User: A phenylalanine sits on a helix of flavodoxin from an unclassified Actinobaculum, and a nanobody is designed against the surface around it.

The target is: MTIQNSSAKTAVVFFSGKGHTREIAQRLAGEFGVEAEEIEPAEHYSDADLNYTVDDCRANRESFDPQARPALAADIPNVSGYDIVFLGYPIWWGDAAAPLRTFVESVNWAGKTVVPFCTSGGSSITRSVSTLSSLAGAGEWHRGIWIRAHASGEAIAAELKRAGL

The starting nanobody is: QVQLVESGGALVQPGGSLRLSCAASGFTFPIEIARWYRQAPGKEREWVAGMATEFGPTSYEDSVKGRFTISRDDARNTVYLQMNSLKPEDTAVYYCNVLSVGEYWGQGTQVTVSS

Predicted complex (target, then binder):
Amino acid sequence: MTIQNSSAKTAVVFFSGKGHTREIAQRLAGEFGVEAEEIEPAEHYSDADLNYTVDDCRANRESFDPQARPALAADIPNVSGYDIVFLGYPIWWGDAAAPLRTFVESVNWAGKTVVPFCTSGGSSITRSVSTLSSLAGAGEWHRGIWIRAHASGEAIAAELKRAGL
Amino acid sequence: QVQLVESGGALVQPGGSLRLSCAASGFTFPIEIARWYRQAPGKEREWVAGMATEFGPTSYEDSVKGRFTISRDDARNTVYLQMNSLKPEDTAVYYCNVLSVGEYWGQGTQVTVSS
């Protein structure tokens, strides 16, 4: 089932550390007339947790330990009724932010099309798509899209068209 | 063809030191993240240490922090693990892992800490 199939149900789900992914996810969700749903960690990431210049800050520890599974809040997005899931996250050290590992492993992806997206300014999404699709073990994973932070709705729509979406 | 070859594993007494090396060859892109893992008999492989650049940042599993030091020499395409104050529970096969375009593993080197 393709994104252009108007009978397909689309969800937009994301994790955001500093808010840039949240902004893009909300605008992307607007293109489909849906609300973006946030993946909430059980423990919020403080500014110090996100300061990647500091050894052993939380984001760095989680990024360097690929077995890390940050706990999520009890009320995570439910995607079971959706055919297409846009999955948004920041890139931490060339890969998906660690909360995505926990989320992806908690969902049955069989029969779903998954469209990863990120807002990082120069990092490729390719490694994160490989990581997350491997953890998911199922689903039809798109190669992913990059959306510049603060992109307008028109710029997002153009990126969807360029990606065949 | 990408290859990672670990060396330096040995039998040492408790309190001893070892330096592991991981020689990387065949890469067309720089190593982004370097890591060490270990696997003790009958246990799952566990992460030990990681680093992003020659100058950091670094991070360590709690039981090795202060005793182990990861480093890398990008000019020689080599990753190191300096292991000091070795304990019997450090006995394991140690694996080098690097992230570049893809994820790559070495074949492992055996470290045995026994009196």

How do they meet?

Expert: Structures and effects on binding here are all predictions, so they may be mistaken. Numbering runs sequentially along each chain, without an antibody scheme, and every swap is in the binder.

That phenylalanine is target F64, contacted by binder I33, W47, A52, P57 and S59. Target W93 offers another aromatic ring nearby. CDR2 reaches the target's acidic D55 and D56, while CDR3 meets target R127. Each mutant is compared with the working design, the best so far.

User: What do P57M and S59A do in CDR2?

Expert: They are predicted to impair binding, and no reliable pose emerges. Binder P57 rests against target D55, F64 and W93, while binder S59 hydrogen-bonds to target D56. Losing proline's rigidity or serine's hydroxyl could be responsible. The start remains the working design.

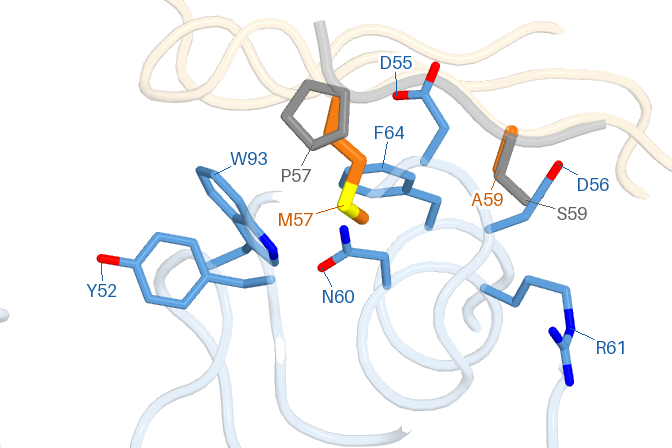
P57M and S59A near target D56, F64 and W93, with old side chains gray, new ones orange and target residues blue. Dashes in these pictures mark polar contacts in a single prediction; the discussion ignores those that don't recur across predictions.

User: And P57I with T58H?

Expert: The calculation disfavors this pair, leaving its placement uncertain. Binder T58 normally bonds through its backbone to target D55. Both mutants so far remove P57, which suggests the proline helps shape CDR2, though neither isolates it.

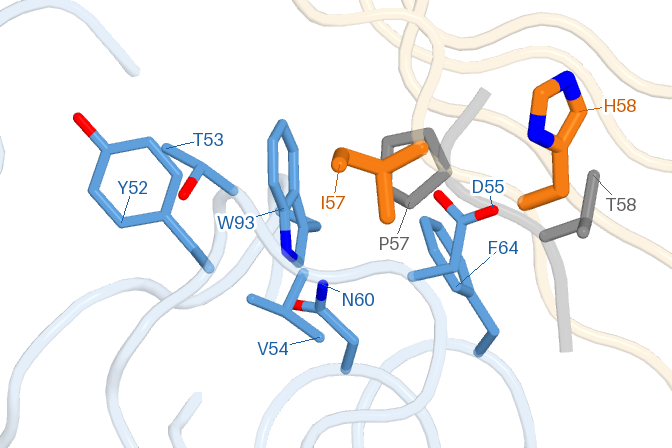
P57I and T58H beside target D55, F64 and W93.

User: What about A52G, also in CDR2?

Expert: It is predicted to stabilize the complex and becomes the working design. Alanine packs against target F64 and W93, whereas glycine only grazes them, and binder T53 now reaches target W93. Removing the methyl group may let the loop settle closer around the rings.

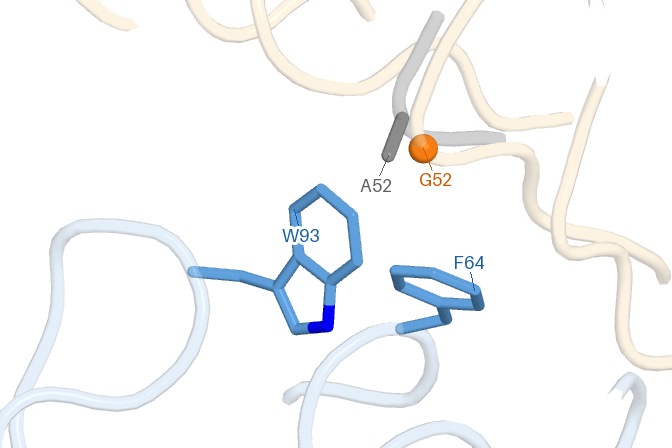
A52G facing target F64 and W93.

User: How do I33V and A34V fare in CDR1?

Expert: The predicted effect is positive, so both stay. Binder V33 keeps isoleucine's hydrophobic contacts with target F64 and W93, and position 34 has no lasting target contact either way. Binder D62 loses a salt bridge to target R61. These contacts don't explain the gain.

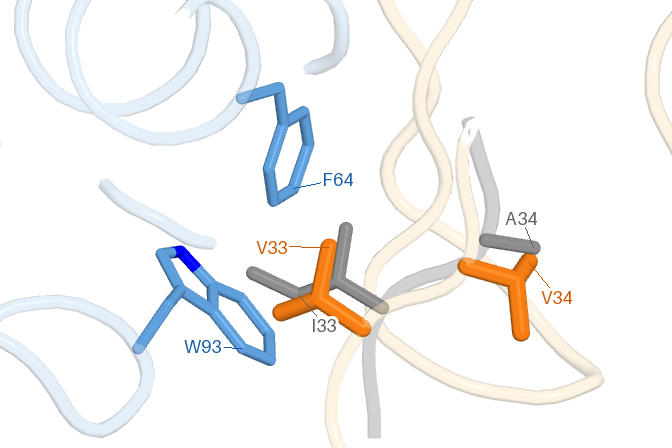
I33V and A34V with target F64 and W93.

User: Next, G52L with E103K?

Expert: This mutant is predicted to destabilize the complex greatly and has no dependable pose. Leucine may crowd target F64 and W93, which glycine just brushes. In CDR3, lysine puts a positive charge where glutamate skims target R127, so repulsion could contribute.

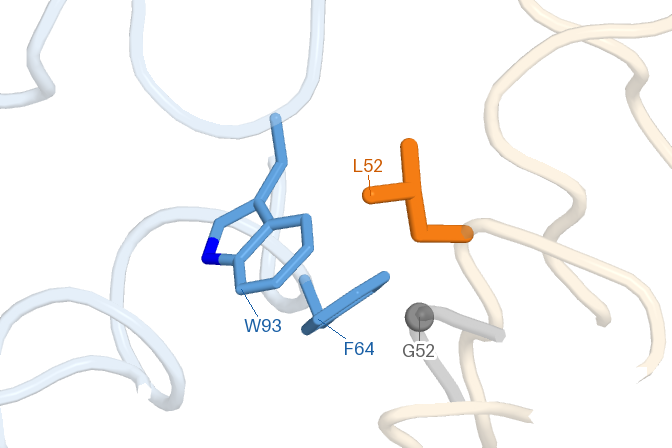
G52L against target F64 and W93.

User: What does T58I do alone?

Expert: The predicted effect is negative. Both residues make the same backbone hydrogen bonds to target D55 and D56, so the contacts leave the loss unexplained. Threonine stays.

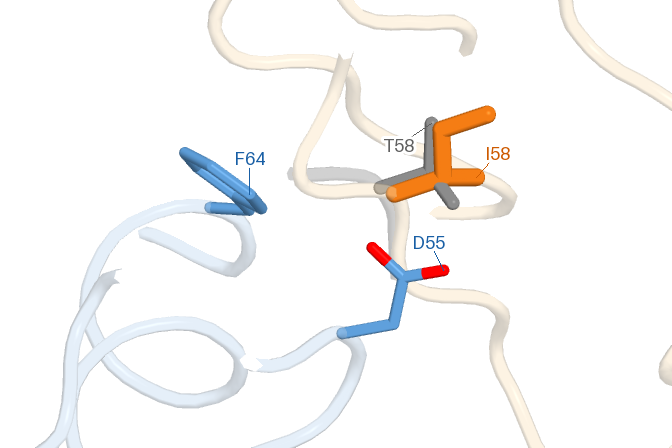
T58I near target D55 and F64.

User: And R35A with G56F?

Expert: They are strongly disfavored by the calculation, with no convincing arrangement of the chains. Binder R35, in CDR1, hydrogen-bonds to the backbone of target S63 and F64 and leans on P66. Alanine cannot supply those bonds. Binder G56 has no steady contact, but phenylalanine could distort CDR2, so the cause is unresolved.

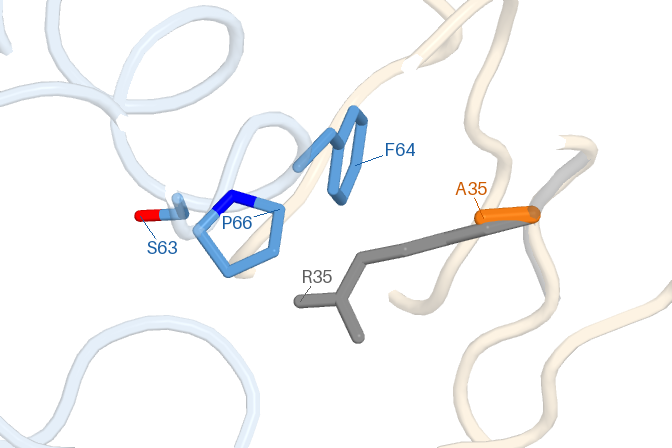
R35A beside target S63, F64 and P66.

User: What happens with S100T and G102S in CDR3?

Expert: Together they are predicted to improve binding and join the working design. Threonine adds a light touch on target R127 that serine lacks, while position 102 grazes that arginine before and after. Binder K65 also comes near target R61, a like charge. The contacts explain little, although replacing glycine may steady the loop.

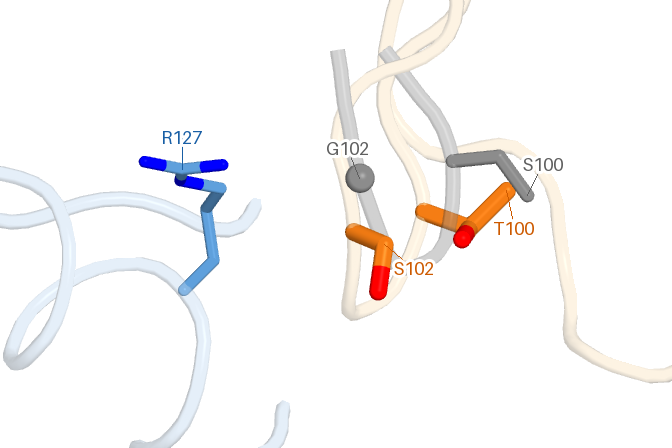
S100T and G102S around target R127.

User: Then G50S with T100E?

Expert: The predicted effect is strongly negative, and the pose is unreliable. Binder G50, in CDR2, lies just against target F64, where even serine may not fit. Glutamate might seem to suit target R127, which T100 brushes, but its own effect is hidden in the pair.

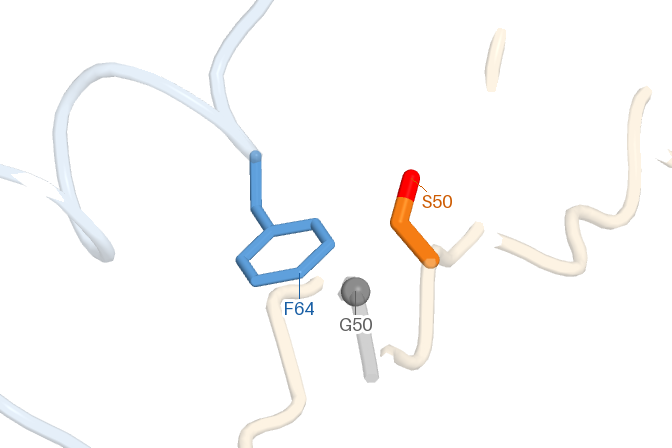
G50S next to target F64.

User: How about T58Y with L99D?

Expert: Predicted binding is essentially unchanged, so neither is kept. Tyrosine keeps the backbone bond to target D55 and packs against it, but loses the bond to D56. In CDR3, aspartate retains leucine's packing on target R127 and adds a salt bridge, yet sits near the target's negative D95. Gains and costs may cancel.

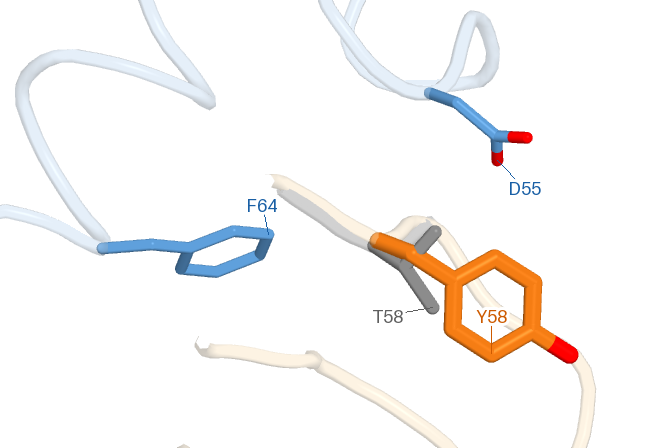
T58Y near target D55 and F64.

User: What does G52Y give?

Expert: It is predicted to impair binding severely, leaving no trustworthy pose. An aromatic ring might seem a good partner for target F64 and W93, but glycine already grazes both. With alanine also scoring below glycine, the likely problem is lack of room.

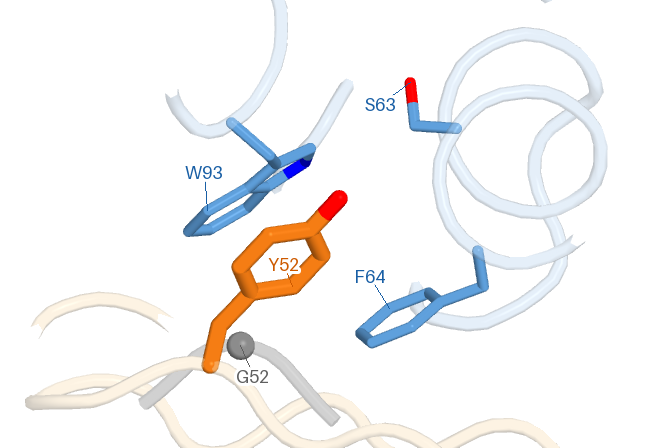
G52Y among target S63, F64 and W93.

User: And G50L?

Expert: The calculation heavily disfavors it and cannot place the binder with confidence. This single swap shows that a change at position 50 suffices to upset the model. Leucine probably takes space that glycine leaves for target F64.

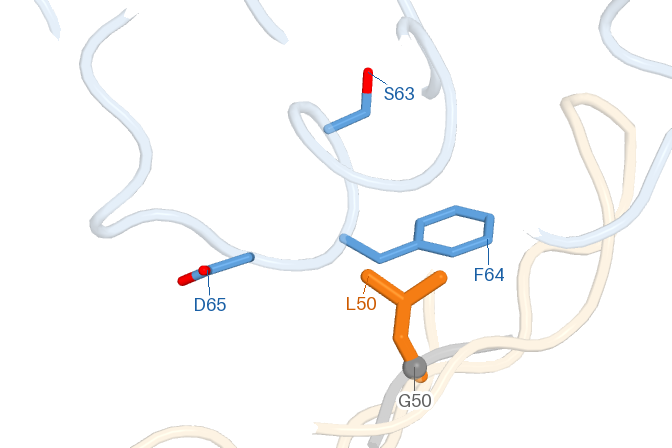
G50L beside target S63, F64 and D65.

User: What about G52L with S59W?

Expert: A large destabilization of the complex is predicted, again without a credible pose. Leucine brings bulk back beside target F64 and W93. Tryptophan replaces a small serine that bonds to target D56 and contacts F64. Either could disrupt the fit.

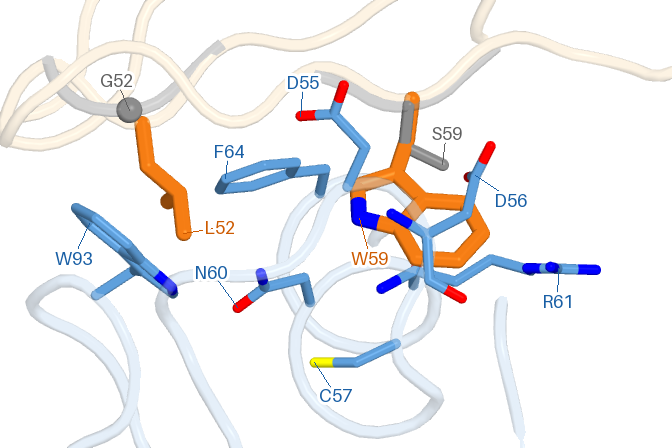
G52L and S59W near target D56, R61, F64 and W93.

User: How does M51G fare, between the two CDR2 glycines?

Expert: Its predicted effect is neutral, and methionine stays. Both residues make only glancing contact with target F64. Neighbouring side chains along a strand point in opposite directions, so this one probably faces away from the target.

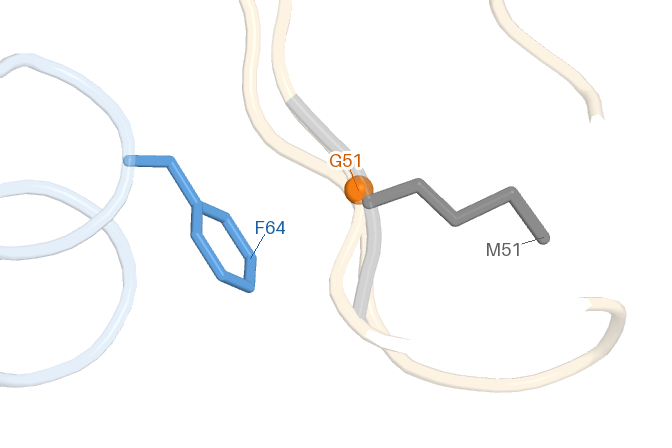
M51G with target F64.

User: What of E32D in CDR1 with T53V in CDR2?

Expert: The calculation favors them, and both are carried forward. Binder E32 lies against target G94, while the shorter aspartate packs on W93 and forms a salt bridge with R127. Valine touches target W93 more lightly than threonine does.

The surroundings shift too. Binder E54 gains packing on target W93, and binder F55 on target Y52. Binder R35 packs on target F64 but loses its bond to S63, and binder P57 leaves target N60 and F64. The benefit may come from this overall repacking.

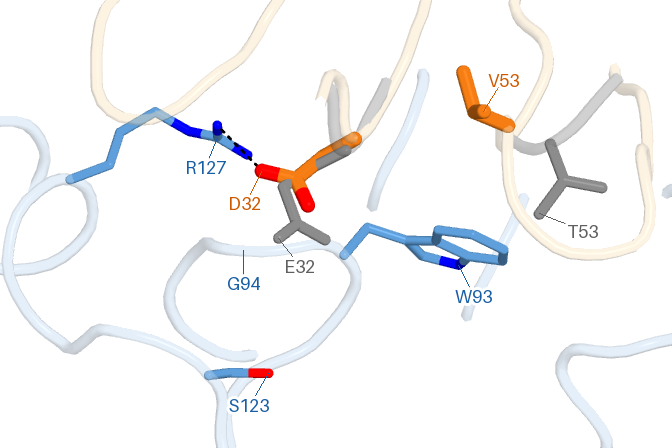
E32D and T53V around target W93, G94 and R127.

User: What does S59E do?

Expert: It is predicted to destabilize the complex sharply, and no firm pose results. Serine hydrogen-bonds to target D56 and nestles against R61. Glutamate is longer and would bring negative charge up to that aspartate. The alanine and tryptophan mutants also fit a need for a small hydrogen-bond donor, though both carry other swaps.

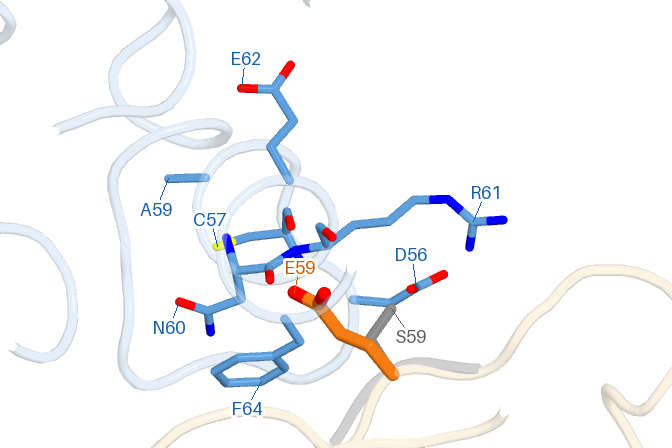
S59E near target D56, R61 and F64.

User: And V33L with L99Q?

Expert: This pair is predicted to improve binding and enters the working design. Binder L33 keeps the packing on target F64 and W93. Binder Q99 still lies along target R127 and adds a hydrogen bond to the backbone of W93, without bringing aspartate's charge near target D95.

Binder R35 regains its bond to target S63, and binder V101 meets target T126. A backbone bond to target R127 passes from binder T100 to S102, while binder D32 loses its salt bridge. Glutamine's new bond plausibly helps, but neither swap is tested alone.

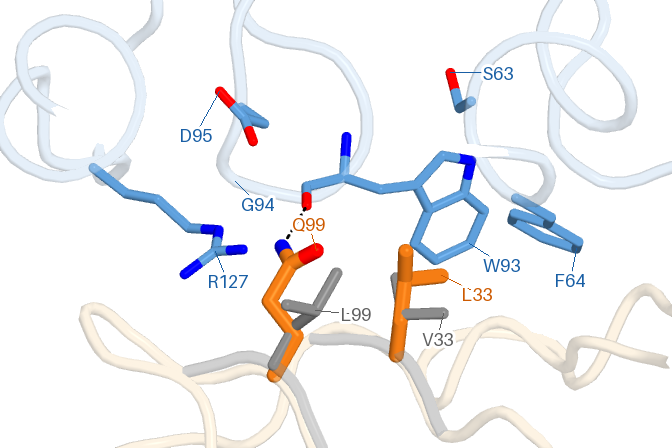
V33L and L99Q with target F64, W93, D95 and R127.

User: What about G50F with V101I?

Expert: The predicted effect is negative and large, with the pose left uncertain. Isoleucine slightly enlarges the valine resting on target T126, whereas phenylalanine adds a whole ring where glycine skims target F64. Given G50L, crowding at position 50 is the likelier cause.

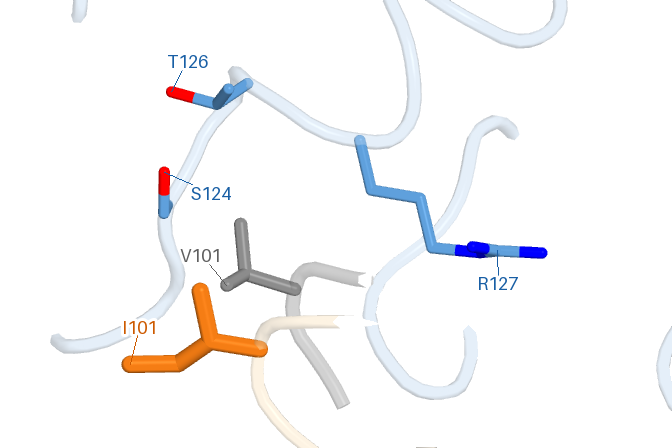
V101I beside target S124, T126 and R127.

User: Which design comes out best overall?

Expert: The one carrying E32D, I33L, A34V, A52G, T53V, L99Q, S100T and G102S. It is predicted to bind far better than the start, and its interface is modelled with confidence.

Its sequence is: QVQLVESGGALVQPGGSLRLSCAASGFTFPIDLVRWYRQAPGKEREWVAGMGVEFGPTSYEDSVKGRFTISRDDARNTVYLQMNSLKPEDTAVYYCNVQTVSEYWGQGTQVTVSS

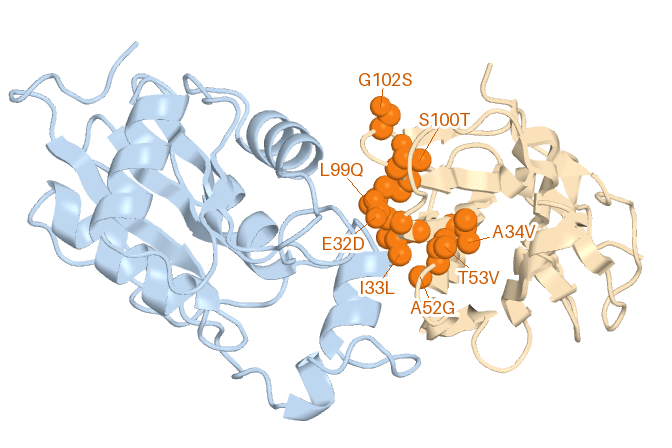
The final complex, with the target pale blue, the binder pale orange and side chains that differ from the start as orange spheres.

User: So what does this target want from a binder?

Expert: The predictions favor room for target F64 and W93, left by glycines at binder positions 50 and 52. Around those rings sit an aliphatic residue at 33, W47 and P57, with D32 and E54 also against target W93. Binder R35 and W47 hydrogen-bond to the target backbone around F64, and binder Y37 covers target P66.

At target D55 and D56, the models favor binder T58 and a small hydroxyl at 59, with salt bridges from binder K65 to target D56 and binder D62 to target R61. In CDR3, they favor neutral, polar Q99 bonding to the backbone of target W93, with binder S102 and the acidic E103 holding target R127.

The clearest things to avoid, by these predictions, are bulk at binder positions 50 and 52 and glutamate at 59. Replacing binder R35 or P57 also looks risky, though that evidence comes only from paired swaps.